# A Nanobody on the Helices of a Core-Binding Domain

## The target and its site

The target is a core-binding (CB) domain-containing protein from Paenibacillus, and the sequence shown may be only one domain of it. Domains of this family are best known from enzymes that cut and rejoin DNA.

Target sequence: MMFEKFLNHLQQLGKADKTIQNYVASWNAFEKWMRVADPLVTDACYATQKDISDYKRYMLKSGCLNGSPAKPSTMQFRFVQLNAIFRFFC

The site lies mostly on helices. It offers a few nonpolar side chains (Phe3, Leu7, Ile20, Val24) among many polar or charged ones, including Glu4, Gln11, Gln21, Asn28, Glu31, Lys32 and Arg35. Nearby loops add Met1, Thr42 and Asp43.

The binder is a nanobody, numbered here sequentially along its chain.

Starting nanobody: QVQLQESGGGLVQAGGSLRLSCAASGSTFSFNTAGWYRQAPGKQREFVAISFGSGTFEAGSVKGRFTISRDNAKNTVYLQMNSLEPEDTAVYYCNVDTLGGNYWGQGTQVTVSA

In silico complex, binder last:
Amino acid sequence: MMFEKFLNHLQQLGKADKTIQNYVASWNAFEKWMRVADPLVTDACYATQKDISDYKRYMLKSGCLNGSPAKPSTMQFRFVQLNAIFRFFC
Amino acid sequence: QVQLQESGGGLVQAGGSLRLSCAASGSTFSFNTAGWYRQAPGKQREFVAISFGSGTFEAGSVKGRFTISRDNAKNTVYLQMNSLEPEDTAVYYCNVDTLGGNYWGQGTQVTVSA
């Protein structure tokens, strides 16, 4: 619901589908992690600031994105995207 | 291991409709996301539609004509394609992301004739 509204907003702004896909990848990685880390949260849009900080720390420690090795710069870019998503929600 | 089987492709005249199905088999978990991509000859694979846990999103070129849906009980994702145009001709691939991994189907051909 909330993430779908964010994506529709980007599309209405004329963002390229590739840019929108990058936001989808960032959200999907976070949502998958949230299902394991805090399964009582039914929608990742209600994640706390602690959840978000724990996710970033977990991802940097793992060195992987969606099961594949990723550069720290790629992870930081994904974190910037995640922050933008949550700014839209709040 | 998850295996994906697409079906529902074929030849259809412009203005027609098709419904693609992607059934997951094997050790099945709930989909985290499921989506459809397409690749026309000589072009890069492009995004068509994706289903999240809480919503869906369709590419601008197909919005209003294509609708993604899923049936978690059957581990199946669907793409309803209406008002088909010759430019929709492509191999359509299913992609499923689960807690256990990311999986691709082998593709199904959709051909739209004038």

Its three binding loops are CDR1, CDR2 and CDR3. In the starting model, Asn32 (CDR1) and Asp97 (CDR3) engage the target's Asn28 and Lys32, while Phe52 and Phe57 (CDR2) cover the target's Leu7 and its neighbors. All structures and binding effects described here are computed, scored by a model's view of the interface, and none has been measured. Each variant is compared with the running best, which at first is the starting design.

## CDR2 beside Glu4

The first variant carries two CDR2 substitutions, Gly55Arg and Thr56Lys. Both original residues only graze the target's Glu4. The variant is predicted to bind much more weakly, so the starting design remains the running best. The model finds no trustworthy placement for it, and new contacts cannot be read. Positive side chains near a glutamate might be expected to help, so simple charge does not explain the result.

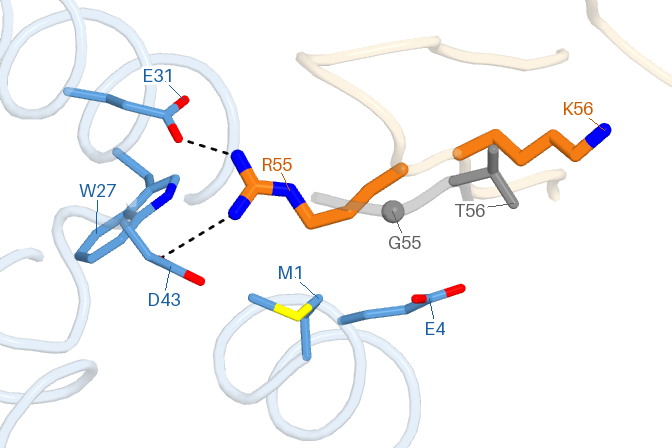
Close-up of Gly55Arg and Thr56Lys, with old side chains gray, new ones orange, and the target's Met1, Glu4, Trp27, Glu31 and Asp43 blue. These views use one predicted model apiece and draw its polar contacts as dashes; the text goes by what most predictions agree on, which may be fewer bonds.

## CDR1 and CDR3 around Asn28 and Lys32

The next variant combines Ser30Pro in CDR1 with Asp97Asn in CDR3. Ser30 brushes the target's Arg35. Asp97 does more: it hydrogen-bonds to the target's Asn28, and it packs against and forms a salt bridge with Lys32. The pair is predicted to bind more weakly and is set aside, again without a dependable pose. Asparagine is neutral and cannot keep the salt bridge, a likely handicap, but Ser30Pro may contribute too.

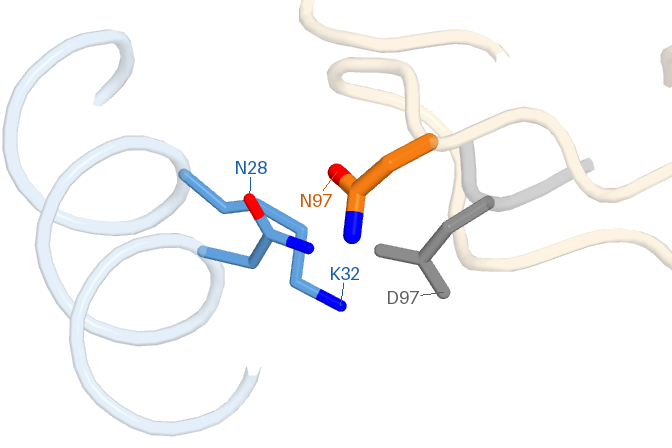
Close-up of Asp97Asn beside the target's Asn28 and Lys32.

Asn32His and Phe57Ser are made together. Asn32 hydrogen-bonds to the target's Asn28 and Arg35 and packs on Lys32 and Arg35; Phe57, in CDR2, packs on the target's Leu7, Gln11 and Ile20. This variant is predicted to bind much more weakly, and the running best does not change. With no reliable pose, the two effects cannot be separated, though small, polar serine is probably a poor substitute for phenylalanine beside Leu7 and Ile20.

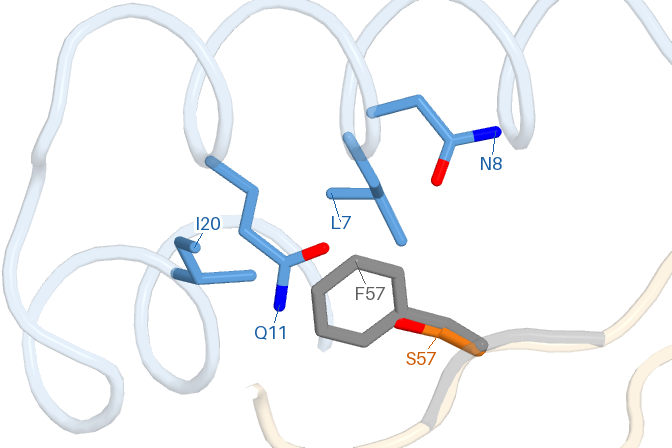
Close-up of Phe57Ser, laid onto the earlier design's pose, near the target's Leu7, Asn8, Gln11 and Ile20.

Thr33Leu is a single substitution in CDR1. Thr33 packs on the target's Asn28. The variant is predicted to bind more tightly, and Leu33 is carried forward in a new running best. Leu33 still packs on Asn28 and now also reaches Val24, while the nanobody's Asp97 no longer packs on Lys32. The larger nonpolar side chain probably suits Val24 better.

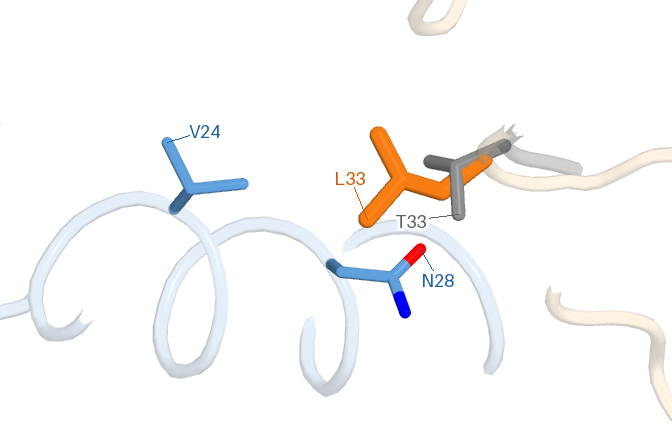
Close-up of Thr33Leu beside the target's Val24 and Asn28.

Two tyrosines come next, Asn32Tyr in CDR1 and Leu99Tyr in CDR3. Asn32 hydrogen-bonds to the target's Asn28 and Arg35 and packs on Lys32, which Leu99 also packs against. Predicted to bind much more weakly, the variant is not kept. Tyr32 packs on the target's Lys32 and Arg35 but makes neither hydrogen bond, and Tyr99 merely skims Lys32 and Val36. The lost hydrogen bonds may matter, although the two substitutions remain entangled.

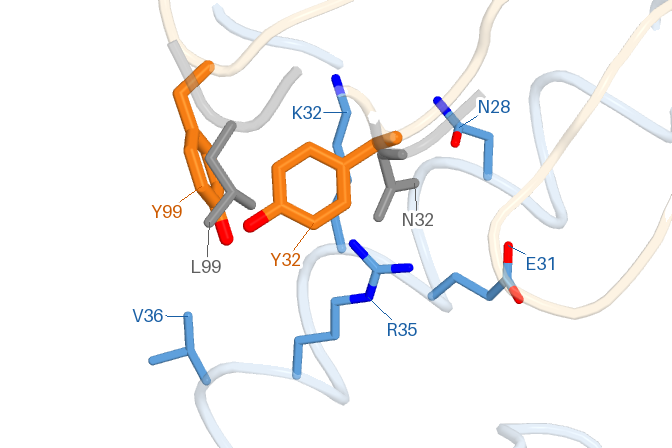
Close-up of Asn32Tyr and Leu99Tyr near the target's Asn28, Glu31, Lys32, Arg35 and Val36.

Asp97Asn now appears alone. In the running best, Asp97 hydrogen-bonds to the target's Asn28 and holds a salt bridge with Lys32. The substitution is predicted to bind more weakly, and Asp97 stays. Asn97 keeps no lasting contact with the target. Elsewhere the nanobody's Asn32 loses its hydrogen bond to Arg35 and its packing on Lys32, while Ser54 gains a hydrogen bond to Glu31. Loss of the negative charge opposite Lys32 is the likeliest cause.

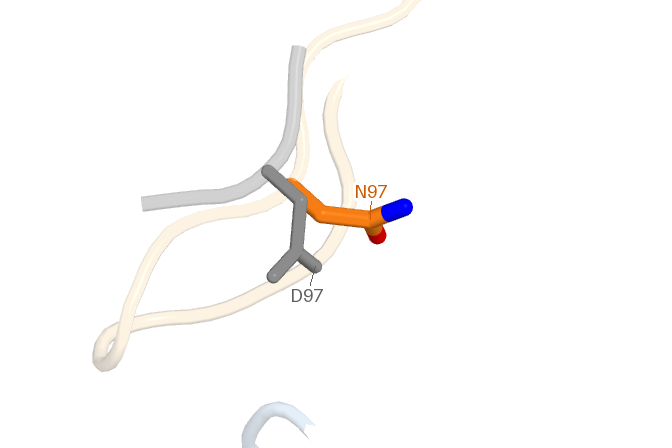
Close-up of Asp97Asn, with the old nanobody laid onto the new pose and no target residue near enough to be drawn.

## CDR1 and CDR2 near the target's loops

Phe31Gln in CDR1 is paired with Ser54Tyr in CDR2. Phe31 lightly touches the target's Arg35, and Ser54 lightly touches Met1 and Asp43. The variant is predicted to bind much more weakly, leaving the running best in place. Its pose is too uncertain to interpret, and such slight original contacts do not explain so large an effect.

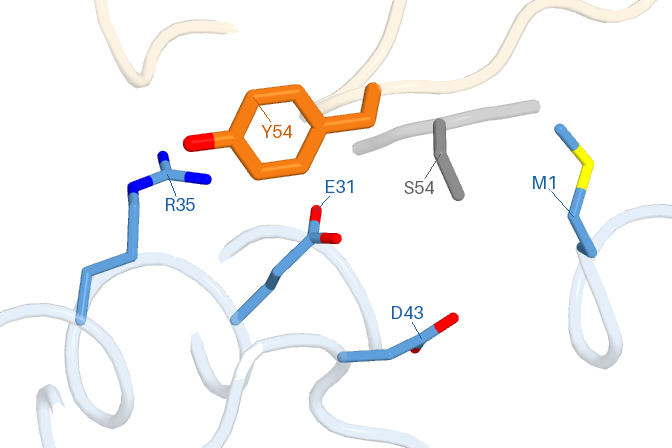
Close-up of Ser54Tyr near the target's Met1, Glu31, Arg35 and Asp43.

Phe52Ile and Gly55Leu both fall in CDR2. Phe52 packs on the target's Phe3, Glu4 and Leu7, whereas Gly55 only skirts Met1 and Glu4. Together they are predicted to bind much more weakly, and neither is retained. Again no placement can be trusted. Isoleucine is nonpolar, as phenylalanine is, so a change in polarity at position 52 is not the explanation; which substitution does the harm is unresolved.

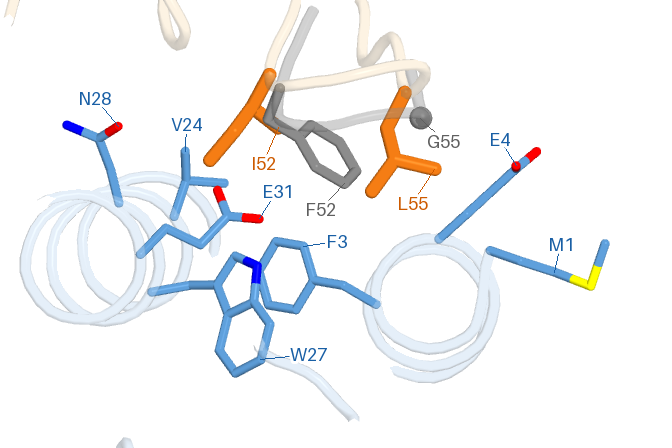
Close-up of Phe52Ile and Gly55Leu around the target's Met1, Phe3, Glu4, Val24, Trp27, Asn28 and Glu31.

## Position 33 and the patch around Leu7

Leu33Asn tests the CDR1 position again. Leu33 packs on the target's Val24 and Asn28. With asparagine there, the nanobody is predicted to bind more weakly, and Leu33 is kept. Asn33 gains hydrogen bonds to the target's Asn28 and Glu31, but the packing on Val24 is gone, as is Asn32's hydrogen bond to Asn28. A polar side chain is probably a poor match for Val24, and the new hydrogen bonds do not make up for it in the prediction.

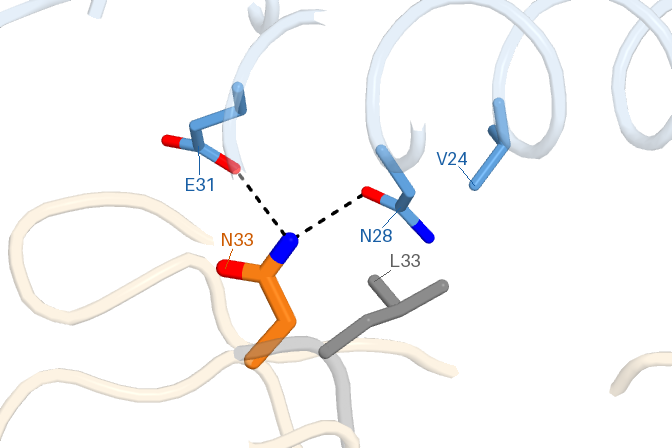
Close-up of Leu33Asn beside the target's Val24, Asn28 and Glu31.

Phe57Met in CDR2 is joined by Thr98Asp in CDR3. Phe57 packs on the target's Leu7, Asn8, Gln11 and Ile20; Thr98 hydrogen-bonds to Lys32 through its backbone. The double variant is predicted to bind much more weakly and goes no further. It yields no readable pose. Methionine is itself nonpolar, so loss of nonpolar character at position 57 does not account for the result, and the two changes cannot be told apart.

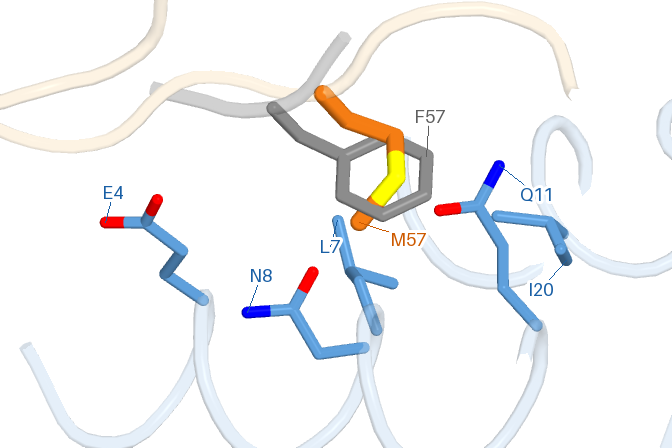
Close-up of Phe57Met near the target's Glu4, Leu7, Asn8, Gln11 and Ile20.

Leu33Gln replaces the same leucine, with its contacts to the target's Val24 and Asn28, by a longer polar residue. It is predicted to bind more weakly, so leucine remains. Gln33 packs on Asn28 but not on Val24, and the nanobody's Tyr37 loses its hydrogen bond to Gln21. As with asparagine, polarity beside Val24 is the probable problem.

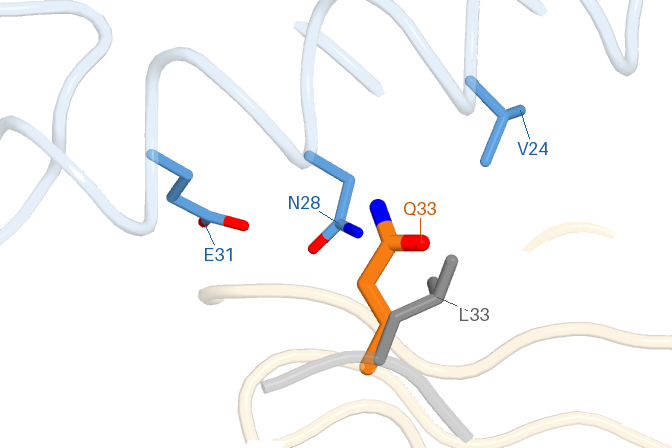
Close-up of Leu33Gln beside the target's Val24, Asn28 and Glu31.

Gly53Ser and Phe57Ile are both in CDR2. Gly53 just touches the target's Glu31, while Phe57 packs on Leu7, Asn8, Gln11 and Ile20. This variant is predicted to bind more tightly; Ser53 and Ile57 both enter the running best. Ser53 hydrogen-bonds to Glu31, and Ile57 keeps its packing on Leu7, Gln11 and Ile20. The nanobody's Phe47 now packs on Ile20, and the backbones of Thr56 and Gly60 hydrogen-bond to Glu4 and Asp17. The new polar contact from serine may help, but the benefit belongs to the pair.

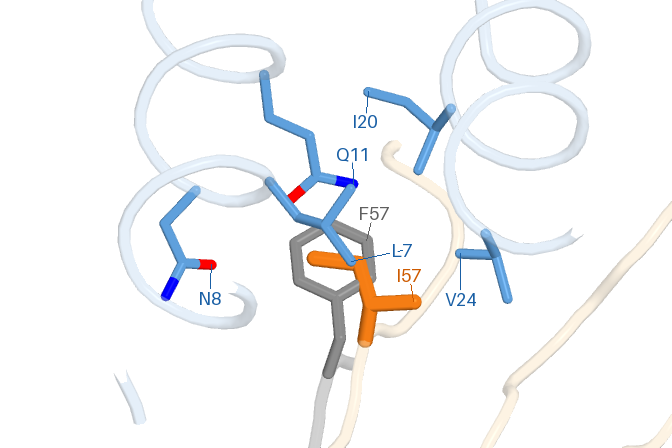
Close-up of Phe57Ile near the target's Leu7, Asn8, Gln11, Ile20 and Val24.

## Across the interface, from CDR2 to CDR3

Phe52Gly in CDR2 and Asp97Ser in CDR3 are combined. Phe52 packs on the target's Phe3, Glu4 and Leu7; Asp97 hydrogen-bonds to Asn28 and forms the salt bridge with Lys32. The variant is predicted to bind much more weakly and is dropped. The whole pose shifts. Gly52 offers only a backbone hydrogen bond to Glu4, Ser97 keeps the one to Asn28 without the salt bridge, and Leu33 leaves Val24 and Asn28 for Phe3. Losing both a large nonpolar side chain and a charge is probably costly, in unknown proportions.

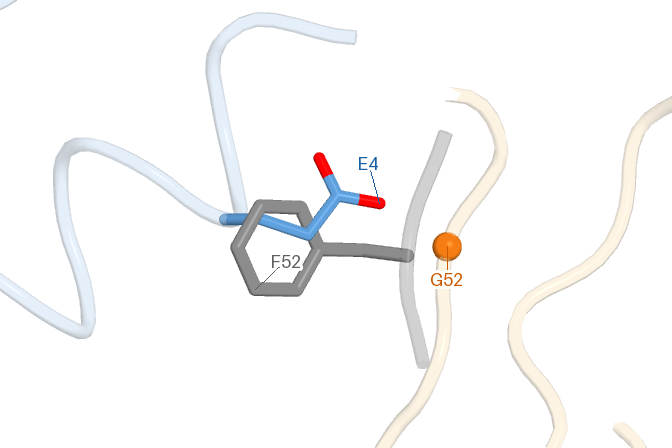
Close-up of Phe52Gly, with the old nanobody laid onto the new pose, near the target's Glu4.

Leu33Ser in CDR1 is made with Thr98Ser in CDR3. Leu33 packs on the target's Val24 and Asn28, and Thr98 uses its backbone to hydrogen-bond to Lys32. The pair is predicted to bind more weakly, and the running best stands. Ser98 preserves the backbone hydrogen bond. Ser33 hydrogen-bonds to Asn28 but no longer packs on Val24, and Asp97 loses its hydrogen bond to Asn28. The lost nonpolar contact is a plausible cause.

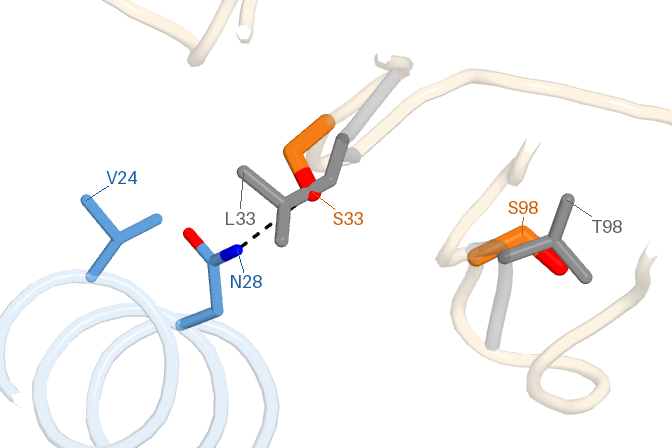
Close-up of Leu33Ser and Thr98Ser near the target's Val24 and Asn28.

Gly55Arg returns, this time alone. Gly55 barely meets the target's Glu4. The variant is predicted to bind more weakly, so glycine stays. Yet Arg55 forms a salt bridge with Glu4, packs on Leu7 and hydrogen-bonds to Asn8 and Gln11. The pose also shifts: Asn32 loses its hydrogen bond to Arg35, and Leu33 loses its packing on Val24. Those losses may outweigh the gains, though the contacts alone do not settle it.

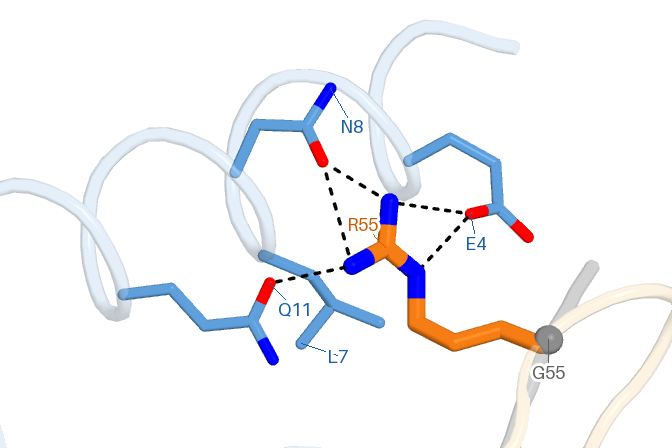
Close-up of Gly55Arg, with the old nanobody laid onto the new pose, near the target's Glu4, Leu7, Asn8 and Gln11.

## CDR2 between Phe3 and Asp43

Phe52Leu and Ser54Lys are introduced together. Phe52 packs on the target's Phe3, Glu4 and Leu7. Ser54 makes two hydrogen bonds to the backbone of Met1, one from its own backbone and one from its side chain. The variant is predicted to bind more tightly, and Leu52 and Lys54 join the running best. Leu52 keeps all three contacts and adds Val24; Lys54 packs on and forms a salt bridge with Asp43. Ile57 gives up its packing on Ile20. The opposite charges of Lys54 and Asp43 probably help, but the shares of the two substitutions are unknown.

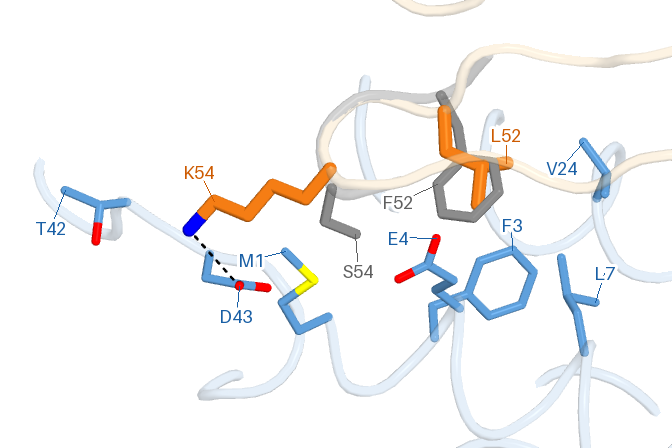
Close-up of Phe52Leu and Ser54Lys near the target's Met1, Phe3, Glu4, Leu7, Val24, Thr42 and Asp43.

Leu52Asn is paired with Ser53Gly. Leu52 packs on the target's Phe3, Glu4, Leu7 and Val24, and Ser53 hydrogen-bonds to Glu31. Predicted to bind much more weakly, the variant is rejected. Asn52 retains only a hydrogen bond to Glu4, and Gly53 has no lasting contact. Lys54 also stops packing on Asp43. Polar asparagine is probably ill suited to this nonpolar patch, though the loss of serine may add to the effect.

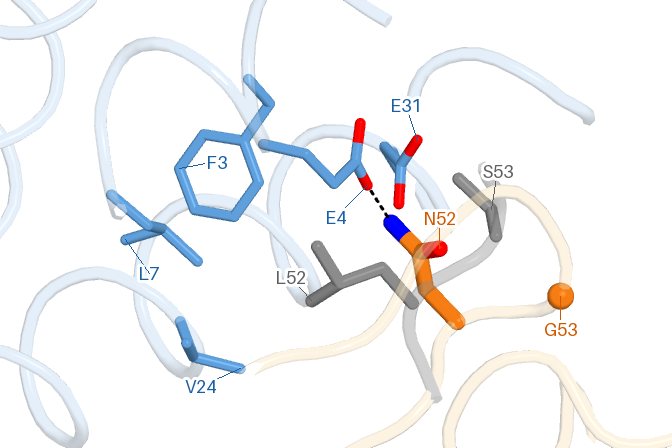
Close-up of Leu52Asn and Ser53Gly near the target's Phe3, Glu4, Leu7, Val24 and Glu31.

Leu33Asp in CDR1 accompanies Ile57Val in CDR2. Leu33 packs on the target's Val24 and Asn28, and Ile57 on Leu7 and Gln11. The variant is predicted to bind much more weakly, and the running best is unchanged. No dependable pose is available. A charged side chain facing Val24 is a likely liability, but the part played by valine remains unknown.

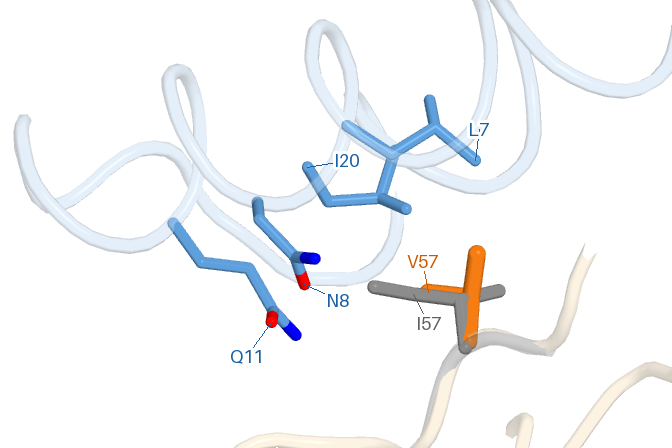
Close-up of Ile57Val, laid onto the earlier design's pose, near the target's Leu7, Asn8, Gln11 and Ile20.

## The resulting interface

The overall best is the variant that introduced Leu52 and Lys54. It differs from the starting design by Thr33Leu, Phe52Leu, Gly53Ser, Ser54Lys and Phe57Ile, and is predicted to bind much more tightly than that design. Confidence in its modelled interface is moderate.

Final nanobody: QVQLQESGGGLVQAGGSLRLSCAASGSTFSFNLAGWYRQAPGKQREFVAISLSKGTIEAGSVKGRFTISRDNAKNTVYLQMNSLEPEDTAVYYCNVDTLGGNYWGQGTQVTVSA

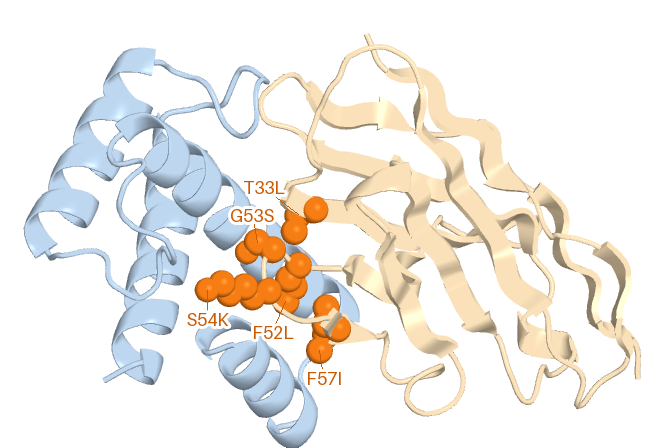
The whole final complex, with the target pale blue, the nanobody pale orange, and the side chains that differ from the start shown as orange spheres.

## What this target asks of a binder

The clearest lesson concerns position 33. The predictions favor leucine, which packs on the target's Val24 and Asn28. Threonine, asparagine and glutamine each compare unfavorably in single substitutions, and serine and aspartate do so in pairs. Polar side chains are best avoided here, even when they gain hydrogen bonds.

Position 97 favors a negative charge facing the target's Lys32. Asparagine alone weakens predicted binding, and serine does no better in a pair. Position 55 favors glycine: arginine is unfavorable even alone, despite attractive new contacts.

Elsewhere the evidence comes from paired substitutions and is less certain. Position 52 appears to want a sizable nonpolar side chain against the target's Phe3, Leu7 and Val24. Leucine is in the best design, while glycine and asparagine appear in much weaker variants; so does isoleucine, so being nonpolar may not be enough. Position 57 accepts isoleucine beside Leu7 and Gln11, but serine, methionine and valine all occur in unfavorable pairs. Serine at 53, facing Glu31, and lysine at 54, facing Asp43, are promising but never tested alone. Asn32 is best left in place, since its hydrogen bonds to Asn28 and Arg35 recur in the best model and both replacements, histidine and tyrosine, come in much weaker pairs.

Overall, the predictions favor nonpolar side chains over the target's nonpolar patch, surrounded by charges and hydrogen bonds matched to its polar rim. A new contact is worth having only if the rest of the interface stays in place.